Nanobody variants against ribosomal protein uL23

The target was large ribosomal subunit protein uL23 from Verrucomicrobiota.

Target sequence: MNEPFDHLQTVLLTEKATLLSEKENQYVFRVAPRANKLEIKRAVEVLFKKTVVNVNTANFAGKKKRERTASFGRRANWKKAIVTLKEGEKLDLV

Starting nanobody, numbered sequentially along the chain: QVQLVESGGGLVQPGGSLRLSCAASGFTSDNATMYWVRQAPGKGPEWLSHMRLANGETKYTDSVKGRFTISRDNAKNTLYLQMNSLKPDDTAVYYCVALIRGSYLIAYWGQGTQVTVSS

Here is the predicted structure of the unmutated complex.
Amino acid sequence: MNEPFDHLQTVLLTEKATLLSEKENQYVFRVAPRANKLEIKRAVEVLFKKTVVNVNTANFAGKKKRERTASFGRRANWKKAIVTLKEGEKLDLV
Amino acid sequence: QVQLVESGGGLVQPGGSLRLSCAASGFTSDNATMYWVRQAPGKGPEWLSHMRLANGETKYTDSVKGRFTISRDNAKNTLYLQMNSLKPDDTAVYYCVALIRGSYLIAYWGQGTQVTVSS
């Protein structure tokens, strides 16, 4: 069983993360709600070959809206991850 | 929508060669970077190589530089990893990953293909 790698396969990274990097060396990602900080750190380090010094996360509910009918298809919850890279390192997102 | 299907894995003797393929569909090449990543038994995932599809730029990790070559057939939208001078330490599941830029940066992973280097 590839338990550690299963979580890497559910991590989503967002382009908007690059908008924060110039001030705080921080990037914002949207990741699977089950992803933990270590999995997120590993995924970012593997995909970008950079050093992650900190990961903070917050969970968000799927959109709460006006009523819906998709009783079986509520938009999935998601997790916000703020990833701080080692000083002097930047993501190469192209 | 986006699909990545790896193939080409198998059993090979030390010193041998294999070429892995990753058939890709469902995205445009101008906004993608493709990767080869492997995971050996009991270890974390290891980045090996990537190619930016817009300009063809490639990079390799030191442990495979000179032995592995990433390439792409644009007509078939297929990424390759040519692996030469294989060693037992290269035994792992090899994954193709597509990192696609849009309103969000999204990573898609293939199912993986097993490579076993053993006499």

All structures and outcomes here were computed, and none has been tested experimentally.

The first variant combined p.Tyr35His + p.Ile106Glu + p.Ala107Ile, the first in CDR1 and the others in CDR3. The starting design had no reliable pose, so the old residues had no assignable contacts. The variant came out ahead in the prediction and became the reference. His35 rested on target Leu47, and Glu106 grazed target Gln9 and Thr10. Ile107 packed against target Leu8, Gln9, Leu47 and Phe48, with a main-chain hydrogen bond to Gln9. This hydrophobic contact may have anchored the loop, though the swaps could not be credited separately.

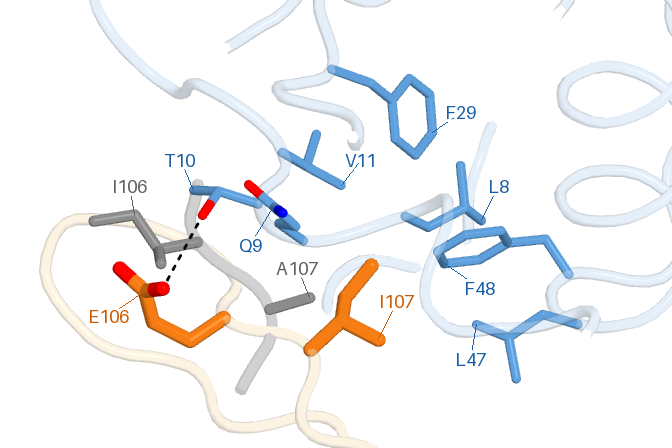
The swaps p.Ala107Ile + p.Ile106Glu near target Leu8, Gln9, Thr10, Leu47 and Phe48, with old side chains gray, new ones orange and target residues blue. Dashes in these pictures mark polar contacts in a single prediction; a bond that most other predictions lack is treated as absent in the text.

In p.His35Ile + p.Arg101Val, the binder gave up a histidine on target Leu47 and a CDR3 arginine on target Leu13. The modelled interaction got weaker. Ile35 scarcely reached Leu47, and Val101 lay against target Val94 instead. Binder Leu99 also left Leu47, so looser packing there may have contributed.

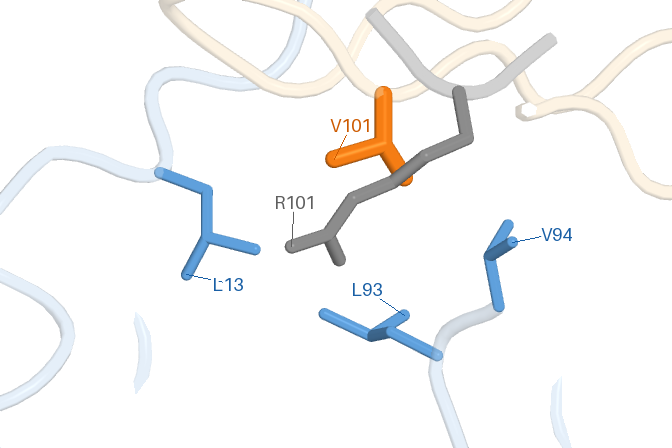
The swap p.Arg101Val beside target Leu13, Leu93 and Val94.

The swap p.Asp30Ile replaced a CDR1 residue with no consistent target contact. It was predicted to improve binding and was carried forward. Ile30 made no lasting contact either, and binder Tyr95 came off target Phe5, so the contacts did not explain the gain.

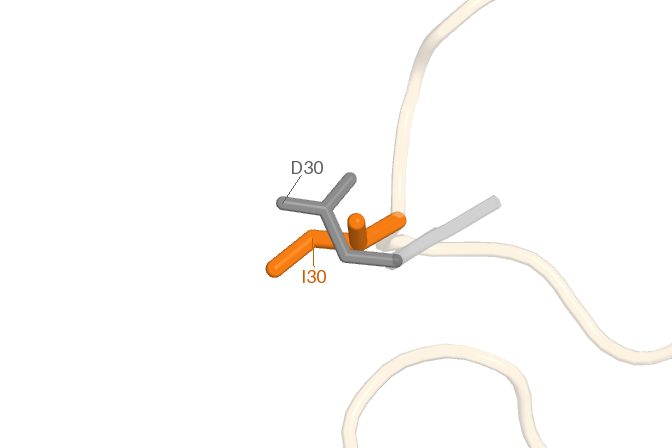
The swap p.Asp30Ile, with no target residue close enough to be drawn.

Also in CDR1, p.Thr33Ile changed a threonine that only brushed target Val94. The modelled interaction strengthened, making this the reference. Ile33 packed against Val94, as did binder Leu105. Trading a hydroxyl for a larger hydrocarbon group probably helped enclose the valine.

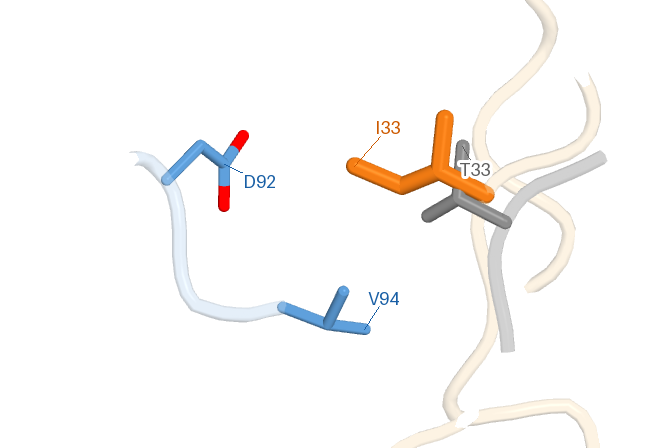
The swap p.Thr33Ile near target Asp92 and Val94.

With p.Ile107Phe, an aromatic ring replaced the isoleucine that lay on target Leu8, Gln9 and Leu47 and bonded to the Gln9 backbone. This variant fell far behind in the prediction. Phe107 kept those contacts and added target Thr10, Val11, Phe29 and Phe48. However, binder Leu99 lost target Leu47, Leu105 lost target Phe48, and Arg101 lost its hydrogen bond to the target Leu93 backbone. The ring seemed to fit at the expense of the rest of CDR3.

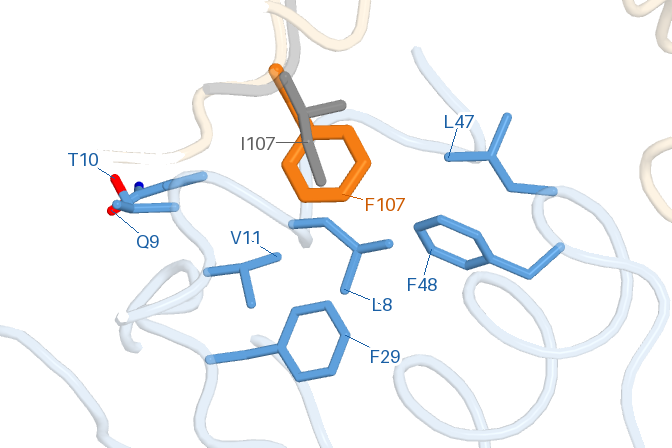
The swap p.Ile107Phe among target Leu8, Gln9, Val11, Phe29, Leu47 and Phe48.

Next came p.Arg52Tyr + p.Arg101Phe + p.Tyr104Thr. Arg52, in CDR2, had formed a salt bridge with target Asp92. Arg101 had lain along target Leu13 and Val94 while bonding to the Leu93 backbone, and Tyr104, in CDR3, had covered target Thr10 and Leu12. Predicted binding was greatly impaired. Tyr52 found no steady partner, Phe101 merely packed on Leu93, and Thr104 skimmed the surface. Binder Ile33 and Leu105 both left Val94. The arginines' polar interactions may have been holding this end of the interface together.

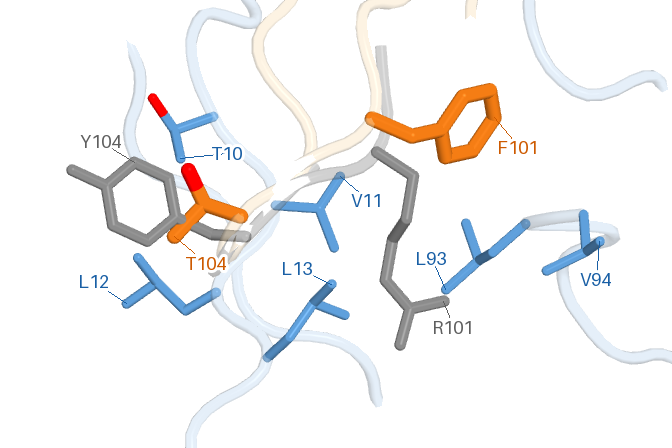
The swaps p.Tyr104Thr + p.Arg101Phe near target Thr10, Leu12, Leu13, Leu93 and Val94.

The swap p.Glu106Leu removed a glutamate that was hydrogen-bonded to target Thr10. The modelled interaction became much weaker. Leu106 touched Thr10, but its side chain could not hydrogen-bond, and neighbouring binder Leu105 lost target Leu93 and Val94. The polar link probably helped position the loop.

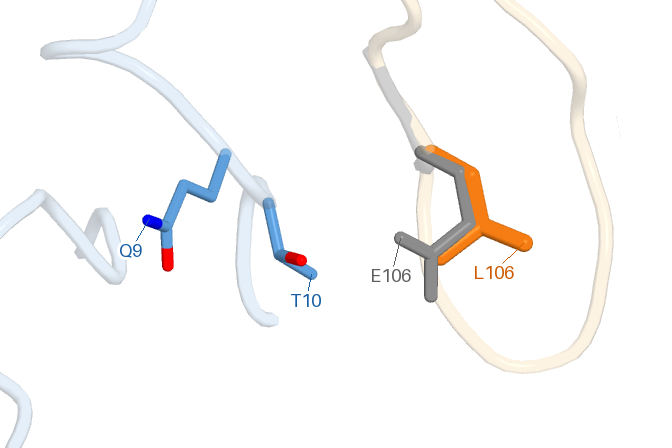
The swap p.Glu106Leu beside target Gln9 and Thr10.

The variant p.Arg101Ser + p.Tyr104Arg + p.Ile107Leu altered the CDR3 residues that met, respectively, target Leu13, Leu93 and Val94, target Thr10 and Leu12, and target Leu8, Gln9 and Leu47. It came out far behind, with no dependable pose predicted. Disturbing several parts of the loop together may have been too much, and whether leucine alone would serve at 107 remained unknown.

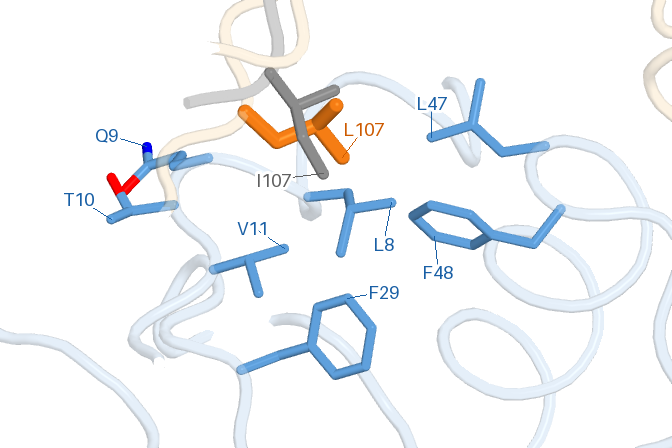
The swap p.Ile107Leu near target Leu8, Gln9, Leu47 and Phe48.

Another CDR3 combination was p.Val97Lys + p.Tyr104Val + p.Leu105Ile. Val97 had touched target Leu47, and Tyr104 target Thr10 and Leu12. Leu105 had paired its backbone with target Val11 and packed among Val11, Phe48, Leu93 and Val94. The variant was predicted to impair binding severely. Lys97 still reached Leu47, but Val104 kept only Thr10. Ile105 held Val11 and Leu93 while trading Phe48 and Val94 for target Leu13. Binder framework residues Pro45 and Trp47 lost the target helix at Arg42 and Val46. A charge beside Leu47 or the altered branching at 105 could have been responsible.

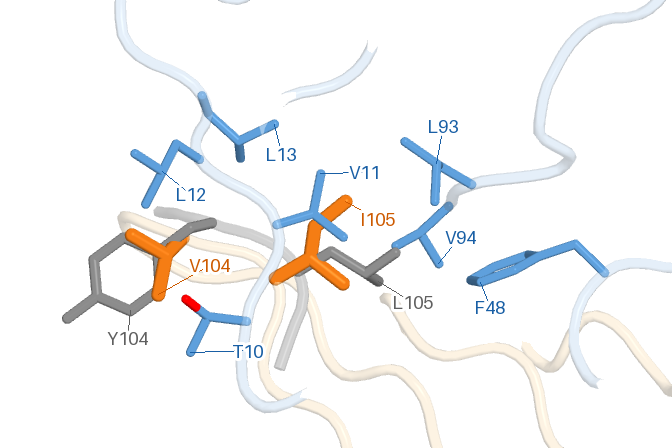
The swaps p.Leu105Ile + p.Tyr104Val near target Thr10, Val11, Leu12, Phe48, Leu93 and Val94.

In p.Arg52Trp + p.Ile107His, rings replaced the arginine paired with target Asp92 and the isoleucine on target Leu8, Gln9 and Leu47. The modelled interaction weakened sharply, and the binder could not be placed with confidence. Losing the salt bridge and putting a polar ring on a hydrophobic patch were both plausible causes.

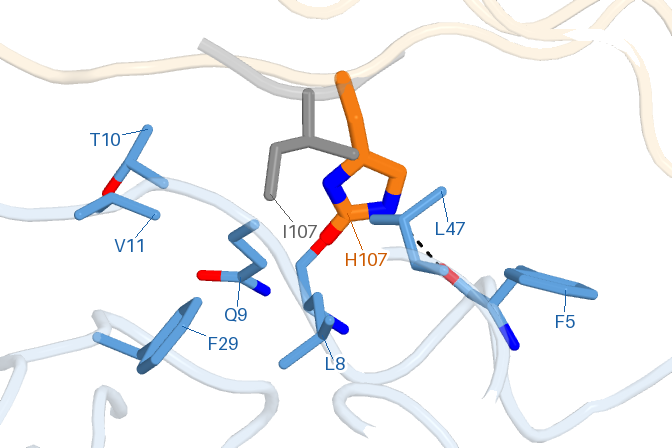
The swap p.Ile107His near target Phe5, Leu8, Gln9, Phe29 and Leu47.

On its own, p.Ile107Ser shrank that same side chain on target Leu8, Gln9 and Leu47. Predicted binding suffered badly, and no reliable pose remained. Serine could in principle make the same backbone bond, so the isoleucine's hydrophobic bulk was probably what was missing.

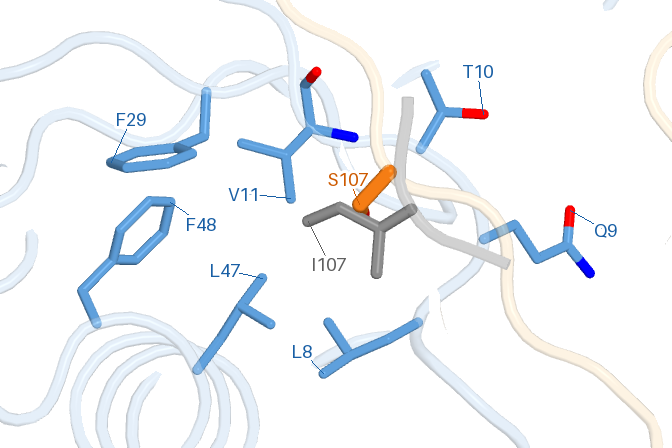
The swap p.Ile107Ser near target Leu8, Gln9, Leu47 and Phe48.

The swap p.Leu105Phe enlarged the residue that paired with the target Val11 backbone and reached target Phe48, Leu93 and Val94. The prediction put it far behind the reference. Phe105 kept most of these contacts but lost Phe48, and binder Leu99 moved from target Leu47 to Leu93. Binder Arg101 gained a salt bridge with target Glu15 while giving up Leu13 and the Leu93 backbone. The site appeared to be particular about shape, since greater hydrophobic bulk rearranged the neighbours.

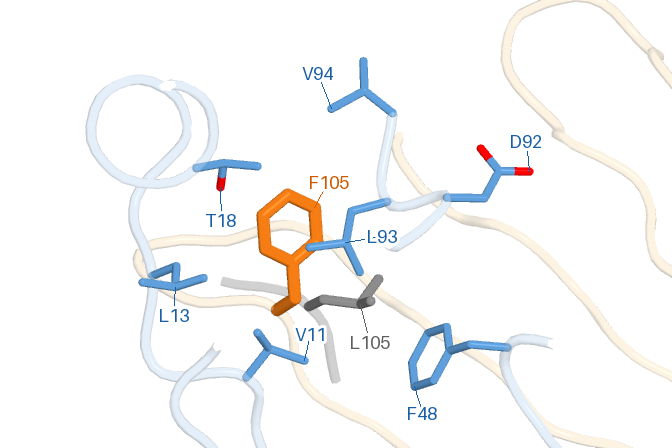
The swap p.Leu105Phe among target Val11, Leu13, Phe48, Leu93 and Val94.

The pair p.Asn31Gln + p.Ser103Tyr changed a CDR1 residue just touching target Val94 and a CDR3 residue just touching target Leu13. The modelled interaction got stronger, and both swaps entered the reference. The new side chains remained marginal contacts, but binder Tyr104 now packed on target Thr14, and framework Trp109 on target Asp6. The benefit may have been indirect and could not be assigned to either swap.

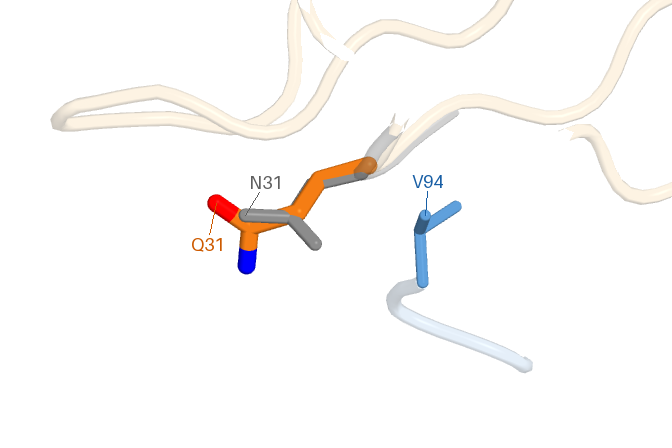
The swap p.Asn31Gln near target Val94.

In p.Asn55Thr + p.Tyr104Asp, the CDR2 asparagine had no steady target contact, whereas the tyrosine spanned target Thr10, Leu12, Leu13 and Thr14. Predicted binding was essentially unchanged, and the reference stayed. Thr55 likewise made no steady contact. Asp104 kept Thr10 and Leu12 and hydrogen-bonded to the Leu13 backbone, perhaps compensating for the lost packing. An aromatic ring was apparently not required here.

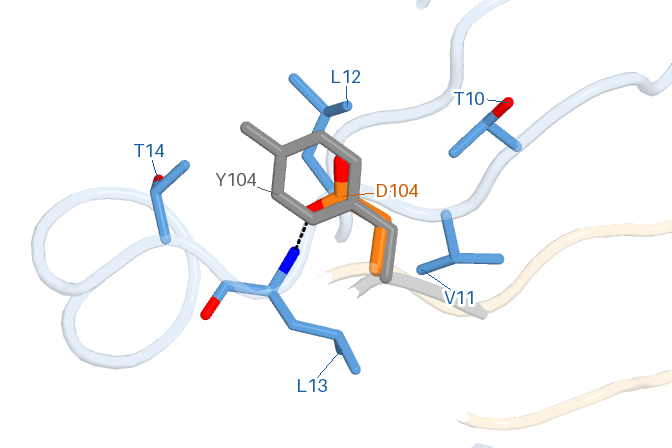
The swap p.Tyr104Asp along target Thr10, Leu12, Leu13 and Thr14.

The variant p.Ile33Arg + p.Ile107Lys put positive charges in place of the isoleucines on target Val94 and on target Leu8, Gln9 and Leu47. It trailed far behind in the prediction and had no convincing pose. Burying charge against either hydrophobic surface would probably be costly.

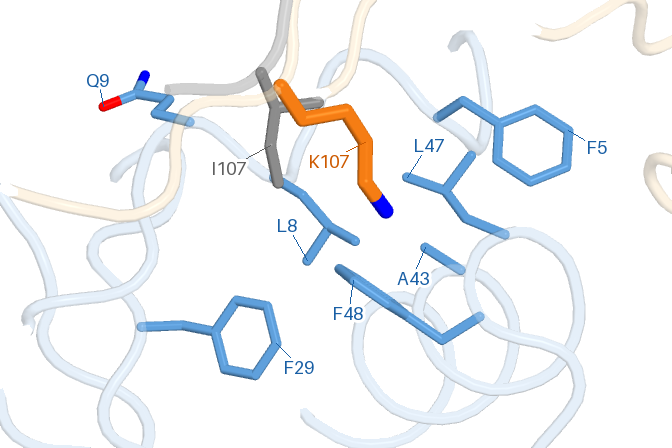
The swap p.Ile107Lys, laid onto the earlier design's pose, near target Phe5, Leu8, Phe29, Leu47 and Phe48.

With p.Arg101Ile + p.Glu106Asn, the binder exchanged the arginine on target Leu13, Leu93 and Val94 and the glutamate bonded to target Thr10. The modelled interaction was far weaker. Asn106 preserved a hydrogen bond to Thr10, but Ile101 had no stable contact and the pose shifted. Binder Ile33 left Val94, and framework Val37 and Pro45 lost target Phe5 and Pro4, respectively. Losing the arginine seemed the likelier cause, although it was never swapped alone.

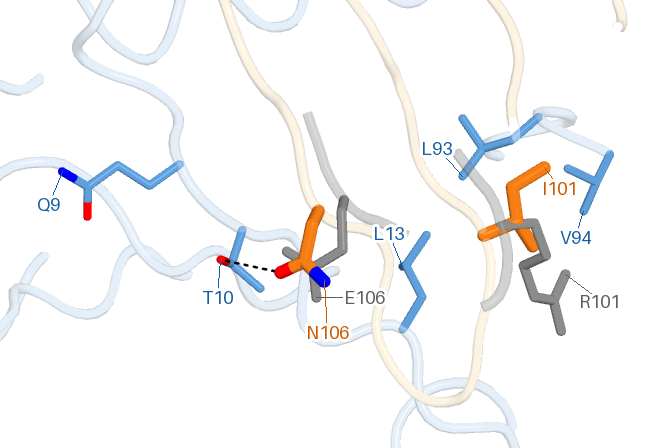
The swaps p.Arg101Ile + p.Glu106Asn near target Gln9, Thr10, Leu13, Leu93 and Val94.

The best design overall carried p.Asp30Ile + p.Asn31Gln + p.Thr33Ile + p.Tyr35His + p.Ser103Tyr + p.Ile106Glu + p.Ala107Ile. It had a confidently modelled interface and came out far ahead of the start in the prediction.

Final sequence: QVQLVESGGGLVQPGGSLRLSCAASGFTSIQAIMHWVRQAPGKGPEWLSHMRLANGETKYTDSVKGRFTISRDNAKNTLYLQMNSLKPDDTAVYYCVALIRGYYLEIYWGQGTQVTVSS

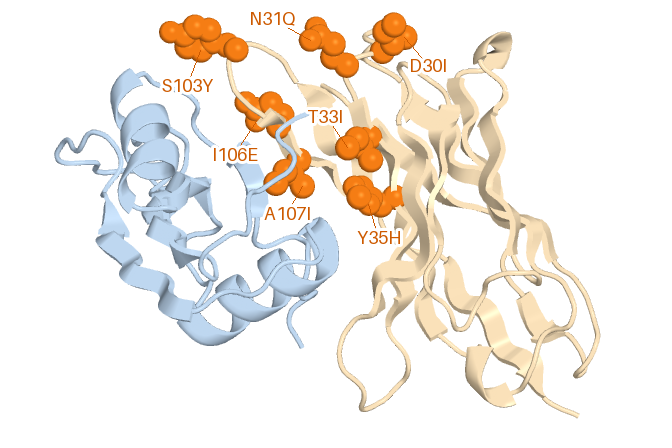
The whole final complex, with the target pale blue, the binder pale orange and side chains that differ from the start as orange spheres.

The predictions favored a CDR3 that ran along the target strand, with the backbones of binder 105 and 107 bonded to target Val11 and Gln9. They favored medium-sized aliphatic side chains there, Leu105 and Ile107, and a hydrogen-bonding side chain, Glu106, facing target Thr10. Binder His35, Val97 and Leu99 covered target Leu47, while framework residues including Val37, Pro45, Trp47 and Trp109 met the target's N-terminal loop and the helix around Val46.

At the target's C-terminus, the preferred arrangement had hydrophobic binder Ile33 on Val94, Arg52 paired with Asp92, and Arg101 bonded to the Leu93 backbone, though the evidence for both arginines came from combined swaps. Binder 104 accepted tyrosine or, alongside Thr55, aspartate. The predictions argued against phenylalanine at 105 or 107, serine at 107 and leucine at 106, and less directly against placing charges on the hydrophobic patches or removing either arginine.